The target is a DUF6634 family protein from Alphaproteobacteria. Its site combines hydrophobic helix surfaces, several arginines and a short loop between strands.

Target sequence: MHAAVSLRAFIELHLTAFRAVIAGPDPEGTDMDAPRLEEWTPVLSGAQLSLAGNVEGHPALGKTQIVTSPLIHVSEGDQWARTLSRWYRLGAPHATDTGNAFPEAAIAGYCEVLAPDVLSVPLRFAKRLTGKRPDRMAEQAFKLGFDDLVPALTMVARTWPRSGGEKDDIYQCHRQK

The starting design, a helical minibinder of 63 residues: MTVPEIRKKSKEVVYDEEKTQELAREIIERIDEVSEEDEELKDELAHALFNIGFLRIELLAKQ

The predicted pose of the binder on its target:
Amino acid sequence: MHAAVSLRAFIELHLTAFRAVIAGPDPEGTDMDAPRLEEWTPVLSGAQLSLAGNVEGHPALGKTQIVTSPLIHVSEGDQWARTLSRWYRLGAPHATDTGNAFPEAAIAGYCEVLAPDVLSVPLRFAKRLTGKRPDRMAEQAFKLGFDDLVPALTMVARTWPRSGGEKDDIYQCHRQK
Amino acid sequence: MTVPEIRKKSKEVVYDEEKTQELAREIIERIDEVSEEDEELKDELAHALFNIGFLRIELLAKQ
């Protein structure tokens, strides 16, 4: 992935993945054999947001630890994740501390080093990143002069699923007290 | 590094892969310092992190 990457190809791969997210996973059809990722956690790897975890259902490797290609979306209910490459079924998240009594402040501040180049990222922050990724990618395409890609990226951004909850908190207009 | 320093550094052009990775790691490590109630700051940090990640791809593409 990291050899000779063209910026246009990188953006086009994103557009493909974005369209897959809009369509959703197809567990009874094309995604019937999607691999399962267990003990997963969002991570920063090579300055890119990804998932770390134990993959199952990989035809060649069995149960193996991986860091995925860039993370594009985590579905509602945390059941599916789309990376740049494919859908994954999500199993249990990594038990960063299974106490479940993490104070809200500690949960918000939770980060740990999993490997020399891999830093865990809180899921809520990861969802903030994925929630804006089409908008940010459209901005990059425009900045780079890939004008032919901008309309498609903008359309995806308008229909992007809101897993970060930003639109879900609209039940009340905020009035001045 | 403080949040105001992160804001300033995120506006700077970062010219090599090691420095982009260092800045991205600093942003992630500072999530612990951001109040749960400061959604705008969290959005700014997320935007900065995306830009750093994309800048790294730009640097790799020139190789």

Binder helices 2 and 3 face the site. They cover target Leu44, Phe125 and Leu129, with target Arg128 alongside, and helix 3 continues toward target Leu7, Phe10 and Met137. All structures and binding outcomes here are computational predictions, not measurements. Each round mutates the best design so far and is compared with it.

## Round 1: Leu49→Phe

Leu49→Phe is predicted to weaken binding sharply and is dropped. The helix 3 leucine rests against target Leu44 and Leu129, while the variant cannot be placed reliably. An aromatic ring may be too bulky for that space.

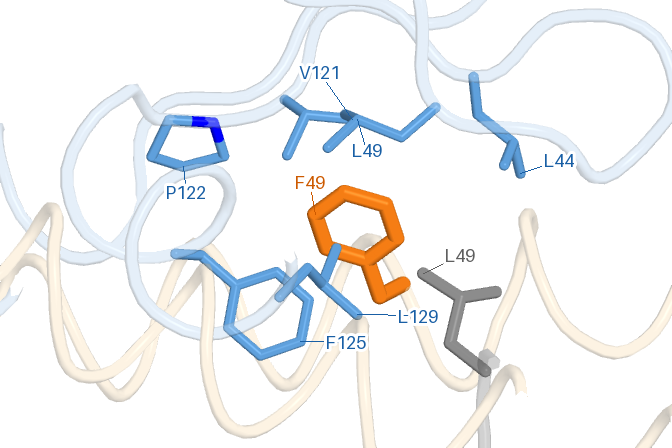
Leu49→Phe overlaid on the earlier pose, with the old side chain gray, the new one orange and target residues, including Leu44, Phe125 and Leu129, blue. These views use one predicted model apiece and draw its polar contacts as dashes; some don't hold up in repeat predictions, and the text doesn't count them.

## Round 2: Ala46→Phe

Ala46→Phe is expected to enhance affinity greatly and is carried forward. On helix 3, both side chains touch target Phe125, Arg128 and Leu129, but the ring probably buries much more of that surface than a methyl group can. Other contacts shift too: binder Ile28 gains target Ile107 and Ala108, while binder Phe54 loses target Ile11.

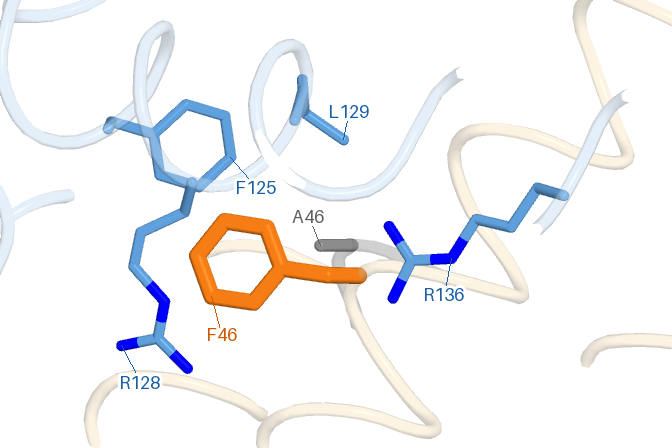
Ala46→Phe with target Phe125, Arg128, Leu129 and Arg136.

## Round 3: Ile31→Met

Ile31→Met is computed to be strongly unfavorable, so isoleucine stays. This helix 2 residue only grazes target Phe125, yet methionine leaves no dependable model of the complex. So light a contact does not explain the loss.

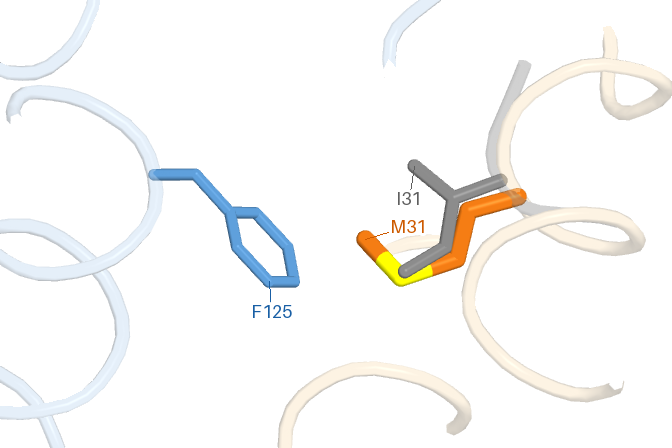
Ile31→Met beside target Phe125.

## Round 4: Leu59→Tyr

Leu59→Tyr is predicted to strengthen binding and joins Phe46 in the best design so far. Neither side chain at this helix 3 position keeps contact with the target, so the benefit may be indirect. Binder Gln21 trades a hydrogen bond to the backbone of target Pro116 for bonds to that of target Leu44, Gly46 and Ala47, while binder Asn51 loses its bond to target Gln140.

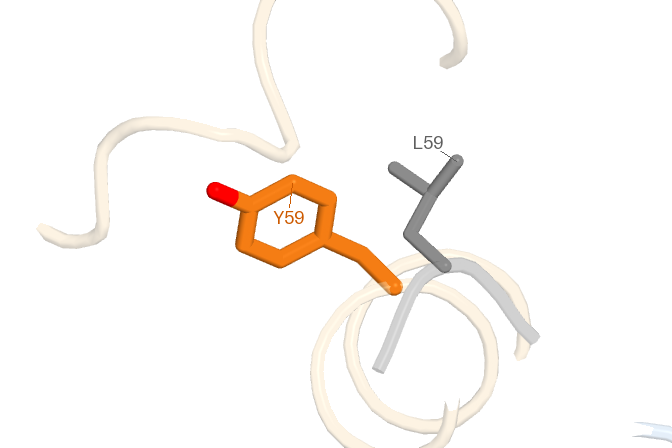
Leu59→Tyr, with no target residue near enough to draw.

## Round 5: Glu39→Phe

Glu39→Phe is expected to reduce affinity substantially and is set aside. The helix 3 glutamate forms a salt bridge with target Arg128, whereas the uncharged ring finds no lasting partner. Binder Asp43 also loses its bridge to that arginine, which points to lost charge pairing as a cause.

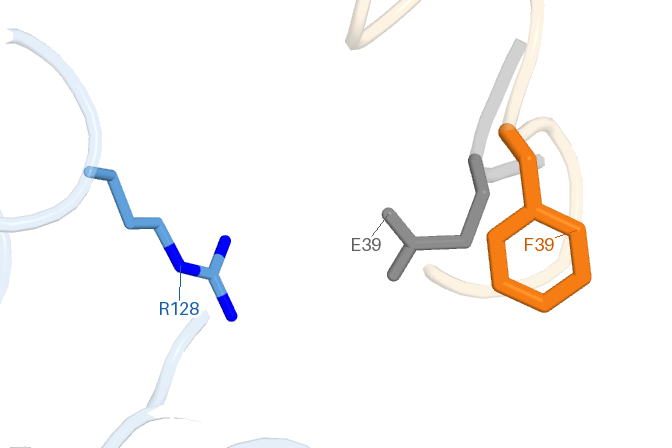
Glu39→Phe near target Arg128.

## Round 6: Ile31→Met

With Tyr59 now in the binder, Ile31→Met is again computed to be highly unfavorable and is not kept. Isoleucine here sits against target Phe125, and the variant has no credible bound arrangement. The branched side chain may support local packing better than flexible methionine does.

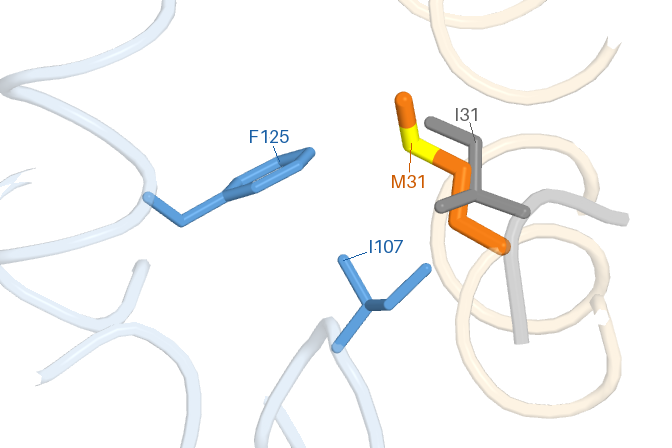
Ile31→Met with target Ile107 and Phe125.

## Round 7: His47→Asn and Phe54→Lys

Together, His47→Asn and Phe54→Lys are predicted to weaken binding severely, and both are discarded. On helix 3, His47 lies against target Arg136 and hydrogen-bonds to target Glu139, while Phe54 nestles among target Phe10, Met137, Gln140 and Leu144. The variant's placement is uncertain. A charge in that largely hydrophobic pocket is a plausible cause, but the mutations' effects cannot be separated.

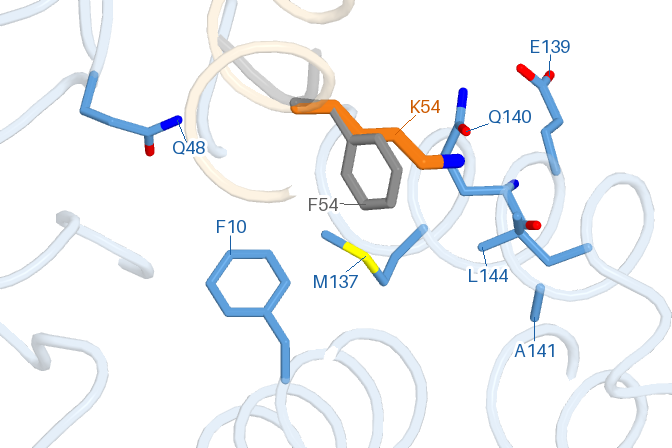
Phe54→Lys overlaid on the earlier pose, among target Phe10, Met137, Gln140 and Leu144.

## Round 8: Phe46→Tyr

Phe46→Tyr is expected to leave affinity about the same, so phenylalanine remains. Tyrosine likewise covers target Phe125, Arg128 and Leu129. This suggests that the ring does the work and the hydroxyl adds little.

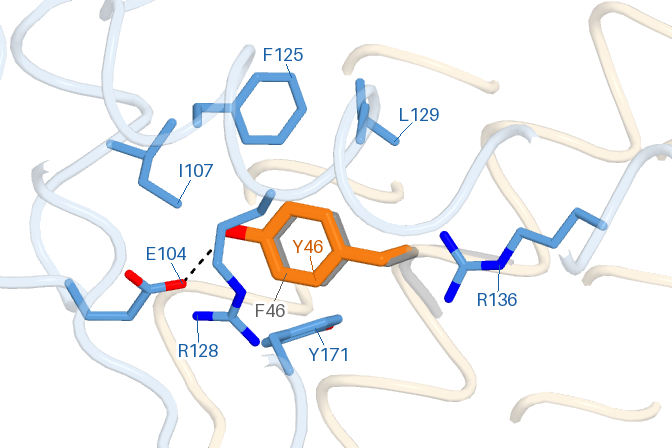
Phe46→Tyr amid target residues including Phe125, Arg128 and Leu129.

## Round 9: Gln21→Trp and Leu49→Met

The pairing of Gln21→Trp with Leu49→Met is computed to be very unfavorable and goes no further. Gln21 on helix 2 bonds to the target backbone at Leu44, Gly46 and Ala47, and binder Leu49 meets target Leu44, Phe125 and Leu129. No trustworthy complex emerges for the variant. Lost hydrogen bonds, crowding or altered packing could each contribute.

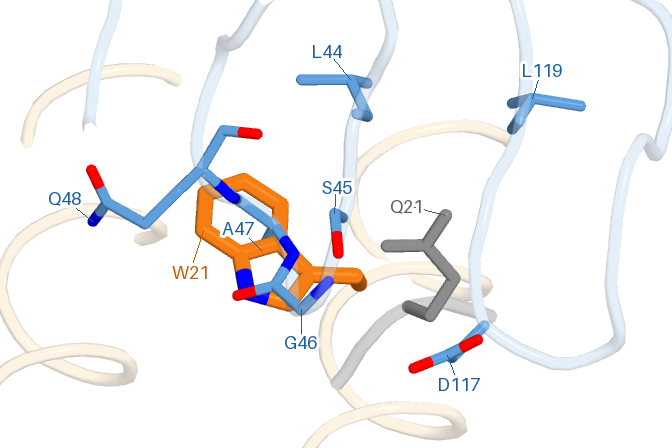
Gln21→Trp superimposed on the earlier pose, near target Leu44, Gly46, Ala47 and Asp117.

## Round 10: Ile28→Phe

Ile28→Phe is predicted to weaken binding markedly, and isoleucine is retained. From helix 2 it touches target Ala108 and Phe125, whereas the variant has no well-defined position. There is probably too little room here for a rigid ring.

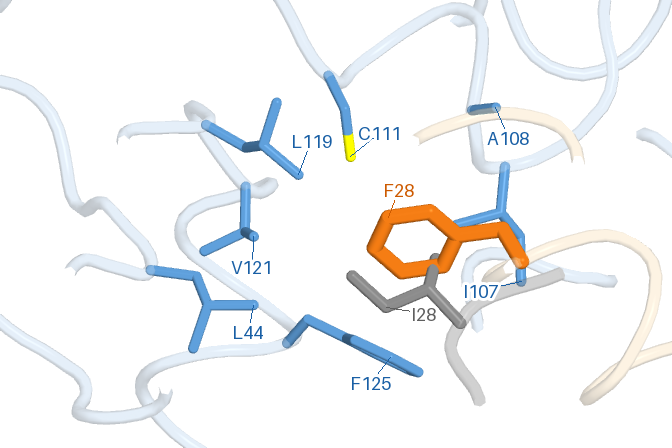
Ile28→Phe with target Leu44, Ala108, Val121 and Phe125.

## Round 11: Glu39→Gly

Glu39→Gly is expected to reduce affinity greatly and is rejected. Glycine cannot supply the salt bridge to target Arg128, and the modelled complex becomes unreliable. Its flexibility may also loosen helix 3.

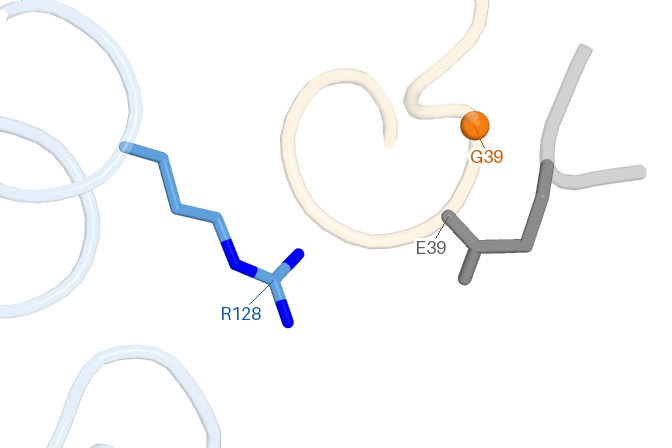
Glu39→Gly beside target Arg128.

## Round 12: Glu39→Pro

Glu39→Pro is computed to be strongly unfavorable, so glutamate stays. The charge that pairs with target Arg128 is removed, and no convincing binding mode remains. Proline also lacks a backbone hydrogen-bond donor and could disturb the helix.

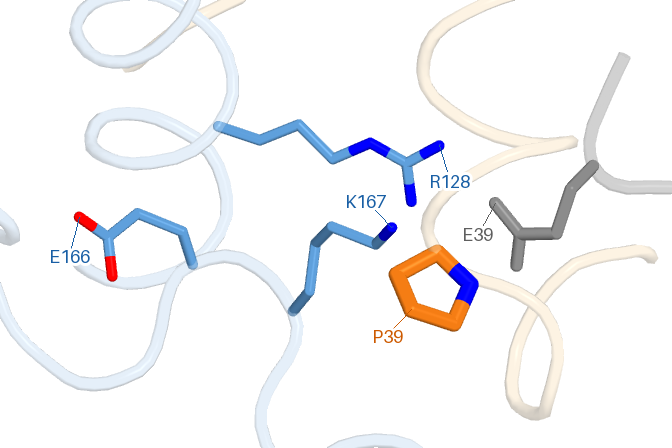
Glu39→Pro overlaid on the earlier pose, with target Arg128, Glu166 and Lys167.

## Round 13: Leu49→Tyr

Leu49→Tyr is predicted to weaken binding severely and is dropped. Leucine fits against target Leu44, Phe125 and Leu129, but the variant cannot be positioned with confidence. As with phenylalanine, the likely difficulty is a large, flat ring in a space suited to leucine.

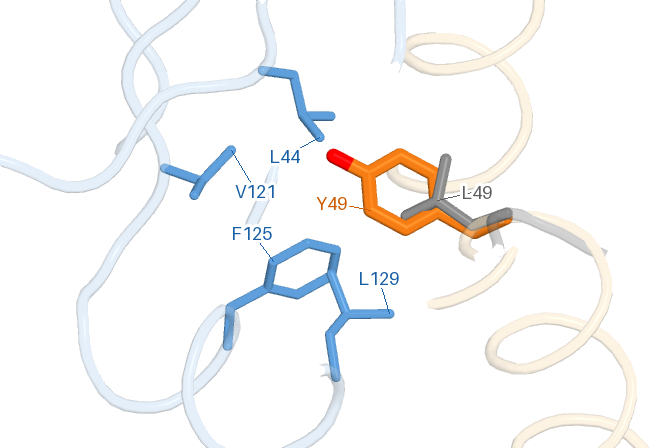
Leu49→Tyr superimposed on the earlier pose, among target Leu44, Val121, Phe125 and Leu129.

## Round 14: Glu39→Asp and Ile52→Met

In combination, Glu39→Asp and Ile52→Met are expected to reduce affinity sharply, and neither is kept. Beforehand, Glu39 pairs with target Arg128 and Ile52, on helix 3, brushes target Ala47. Afterward the binder's position is unresolved. Aspartate keeps the charge but may be too short, although methionine could equally be responsible.

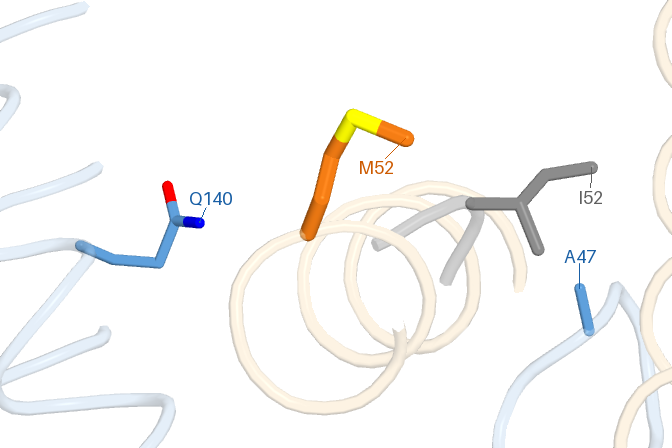
Ile52→Met overlaid on the earlier pose, with target Ala47 and Gln140.

## Round 15: Lys42→Leu and Ile52→Leu

Lys42→Leu and Ile52→Leu are jointly predicted to strengthen binding, and both enter the best design so far. Leu52 settles against target Ala47, which isoleucine only skims. Position 42, also on helix 3, hardly meets target Arg128 either way, but removing a positive charge may ease repulsion.

Elsewhere, binder Glu36 gains a salt bridge to target Arg124, binder Asp43 a backbone hydrogen bond to target Arg136, and binder Phe54 contact with target Ile11. Neither mutation can be credited alone.

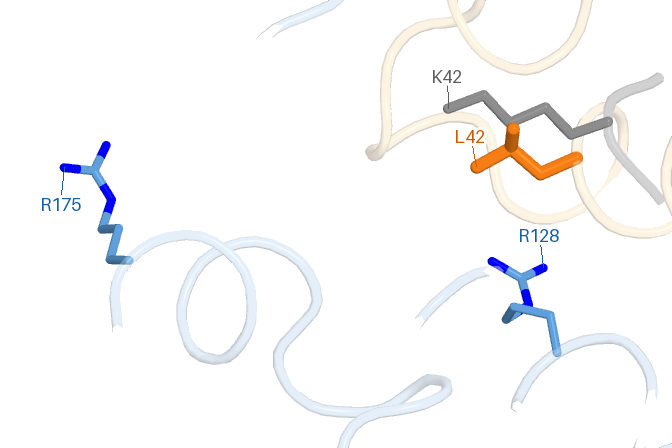
Lys42→Leu with target Arg128 and Arg175.

## Round 16: Phe54→His

Phe54→His is computed to be highly unfavorable and is discarded. Phenylalanine occupies a pocket of target Leu7, Phe10, Ile11, Met137, Gln140 and Leu144, while the variant yields no dependable complex. A smaller, more polar ring seems a poor match for this mostly hydrophobic lining.

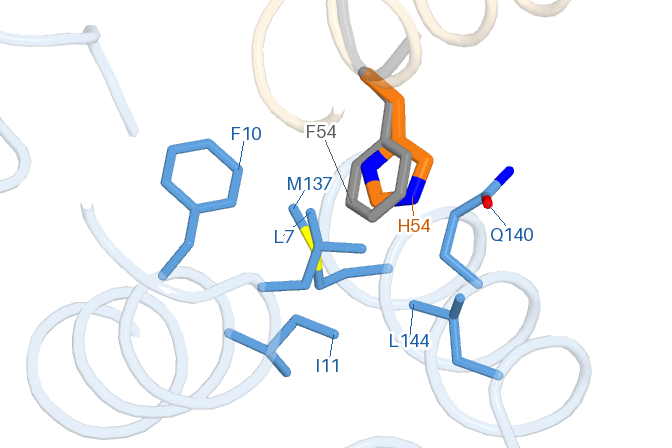
Phe54→His overlaid on the earlier pose, among target Leu7, Phe10, Ile11, Met137, Gln140 and Leu144.

## Round 17: Ile57→Ala

Ile57→Ala is expected to reduce affinity substantially, so isoleucine remains. Both side chains reach target Phe10 from helix 3, but alanine presumably buries less of it. Binder Ala24 and Leu52 also lose target Ala47, and binder Arg25 loses target Leu119, suggesting a wider shift in how the binder sits.

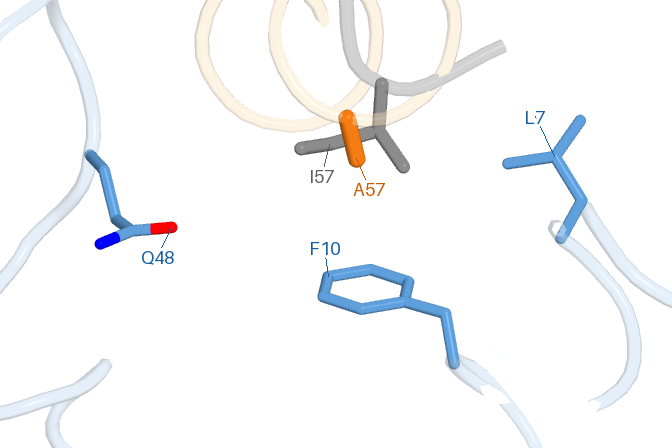
Ile57→Ala with target Leu7, Phe10 and Gln48.

## Round 18: Leu52→Lys

Leu52→Lys is predicted to weaken binding greatly and is not adopted. Leucine makes a nonpolar contact with target Ala47, whereas the variant has no reliable placement. Shielding a charge from water against this loop may be costly.

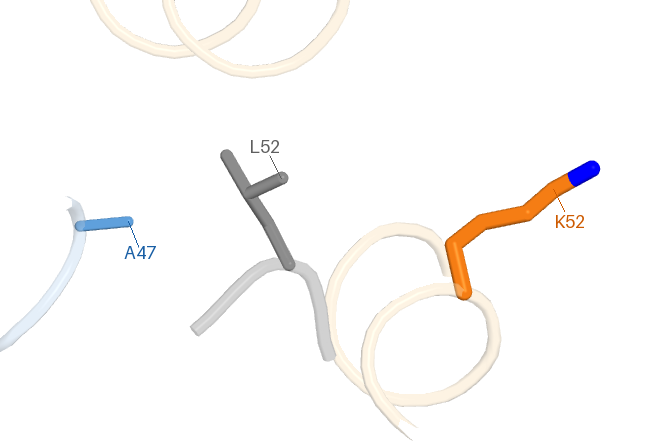
Leu52→Lys superimposed on the earlier pose, beside target Ala47.

## Round 19: Gln21→Asp

Gln21→Asp is computed to be roughly neutral, and glutamine stays. Glutamine bonds to the target backbone at Leu44, Gly46, Ala47 and Asp117, while aspartate keeps only the Gly46 bond. New contacts, from binder Arg25 to the backbone of target Pro116 and from binder Asp32 to target Ala108, may compensate, or the lost bonds may contribute little.

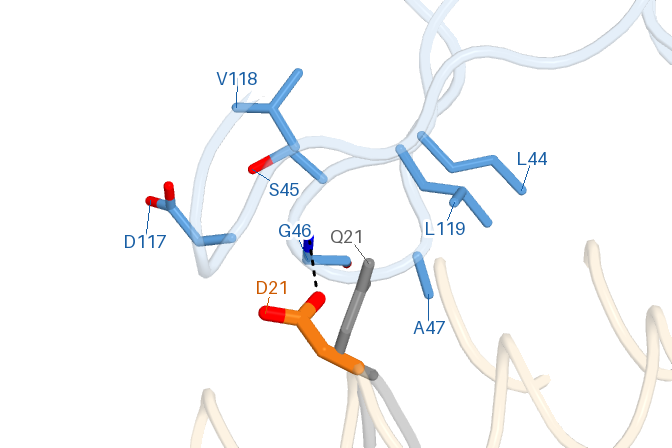
Gln21→Asp near target Leu44, Gly46, Ala47 and Asp117.

## The resulting design

The best design overall comes from round 15 and carries Lys42→Leu, Ala46→Phe, Ile52→Leu and Leu59→Tyr. It is predicted to bind far more strongly than the start, with a confidently modelled interface.

Its sequence: MTVPEIRKKSKEVVYDEEKTQELAREIIERIDEVSEEDEELLDELFHALFNLGFLRIEYLAKQ

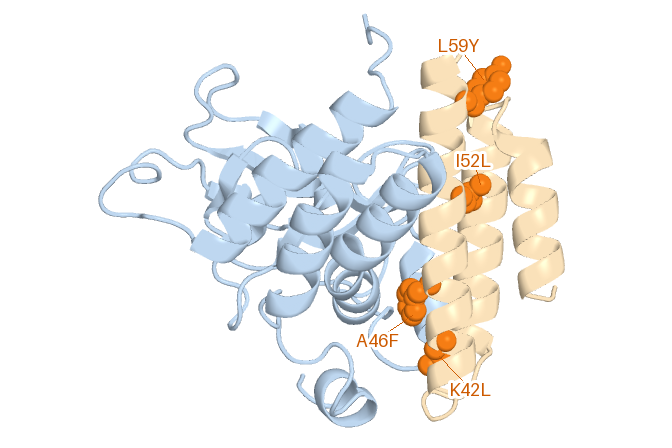
The final complex, with the target pale blue, the binder pale orange and side chains that differ from the start as orange spheres.

The predictions favor a hydrophobic face on binder helix 3, with side chains matched to each space. That means Phe or Tyr at 46 over target Phe125 and Leu129, leucine at 49 against target Leu44, phenylalanine at 54 in the pocket around target Phe10 and Met137, and isoleucine rather than alanine at 57. On helix 2 they favor isoleucine at 28 and 31, and accept Gln or Asp at 21.

Near the target's arginines, they favor glutamate at binder position 39. Leucines at 42 and 52 are favored as a pair, and tyrosine at 59 appears to help indirectly. The predictions argue against rings at 28 or 49, methionine at 31, loss of the acid at 39, lysine at 52 and polar replacements at 54.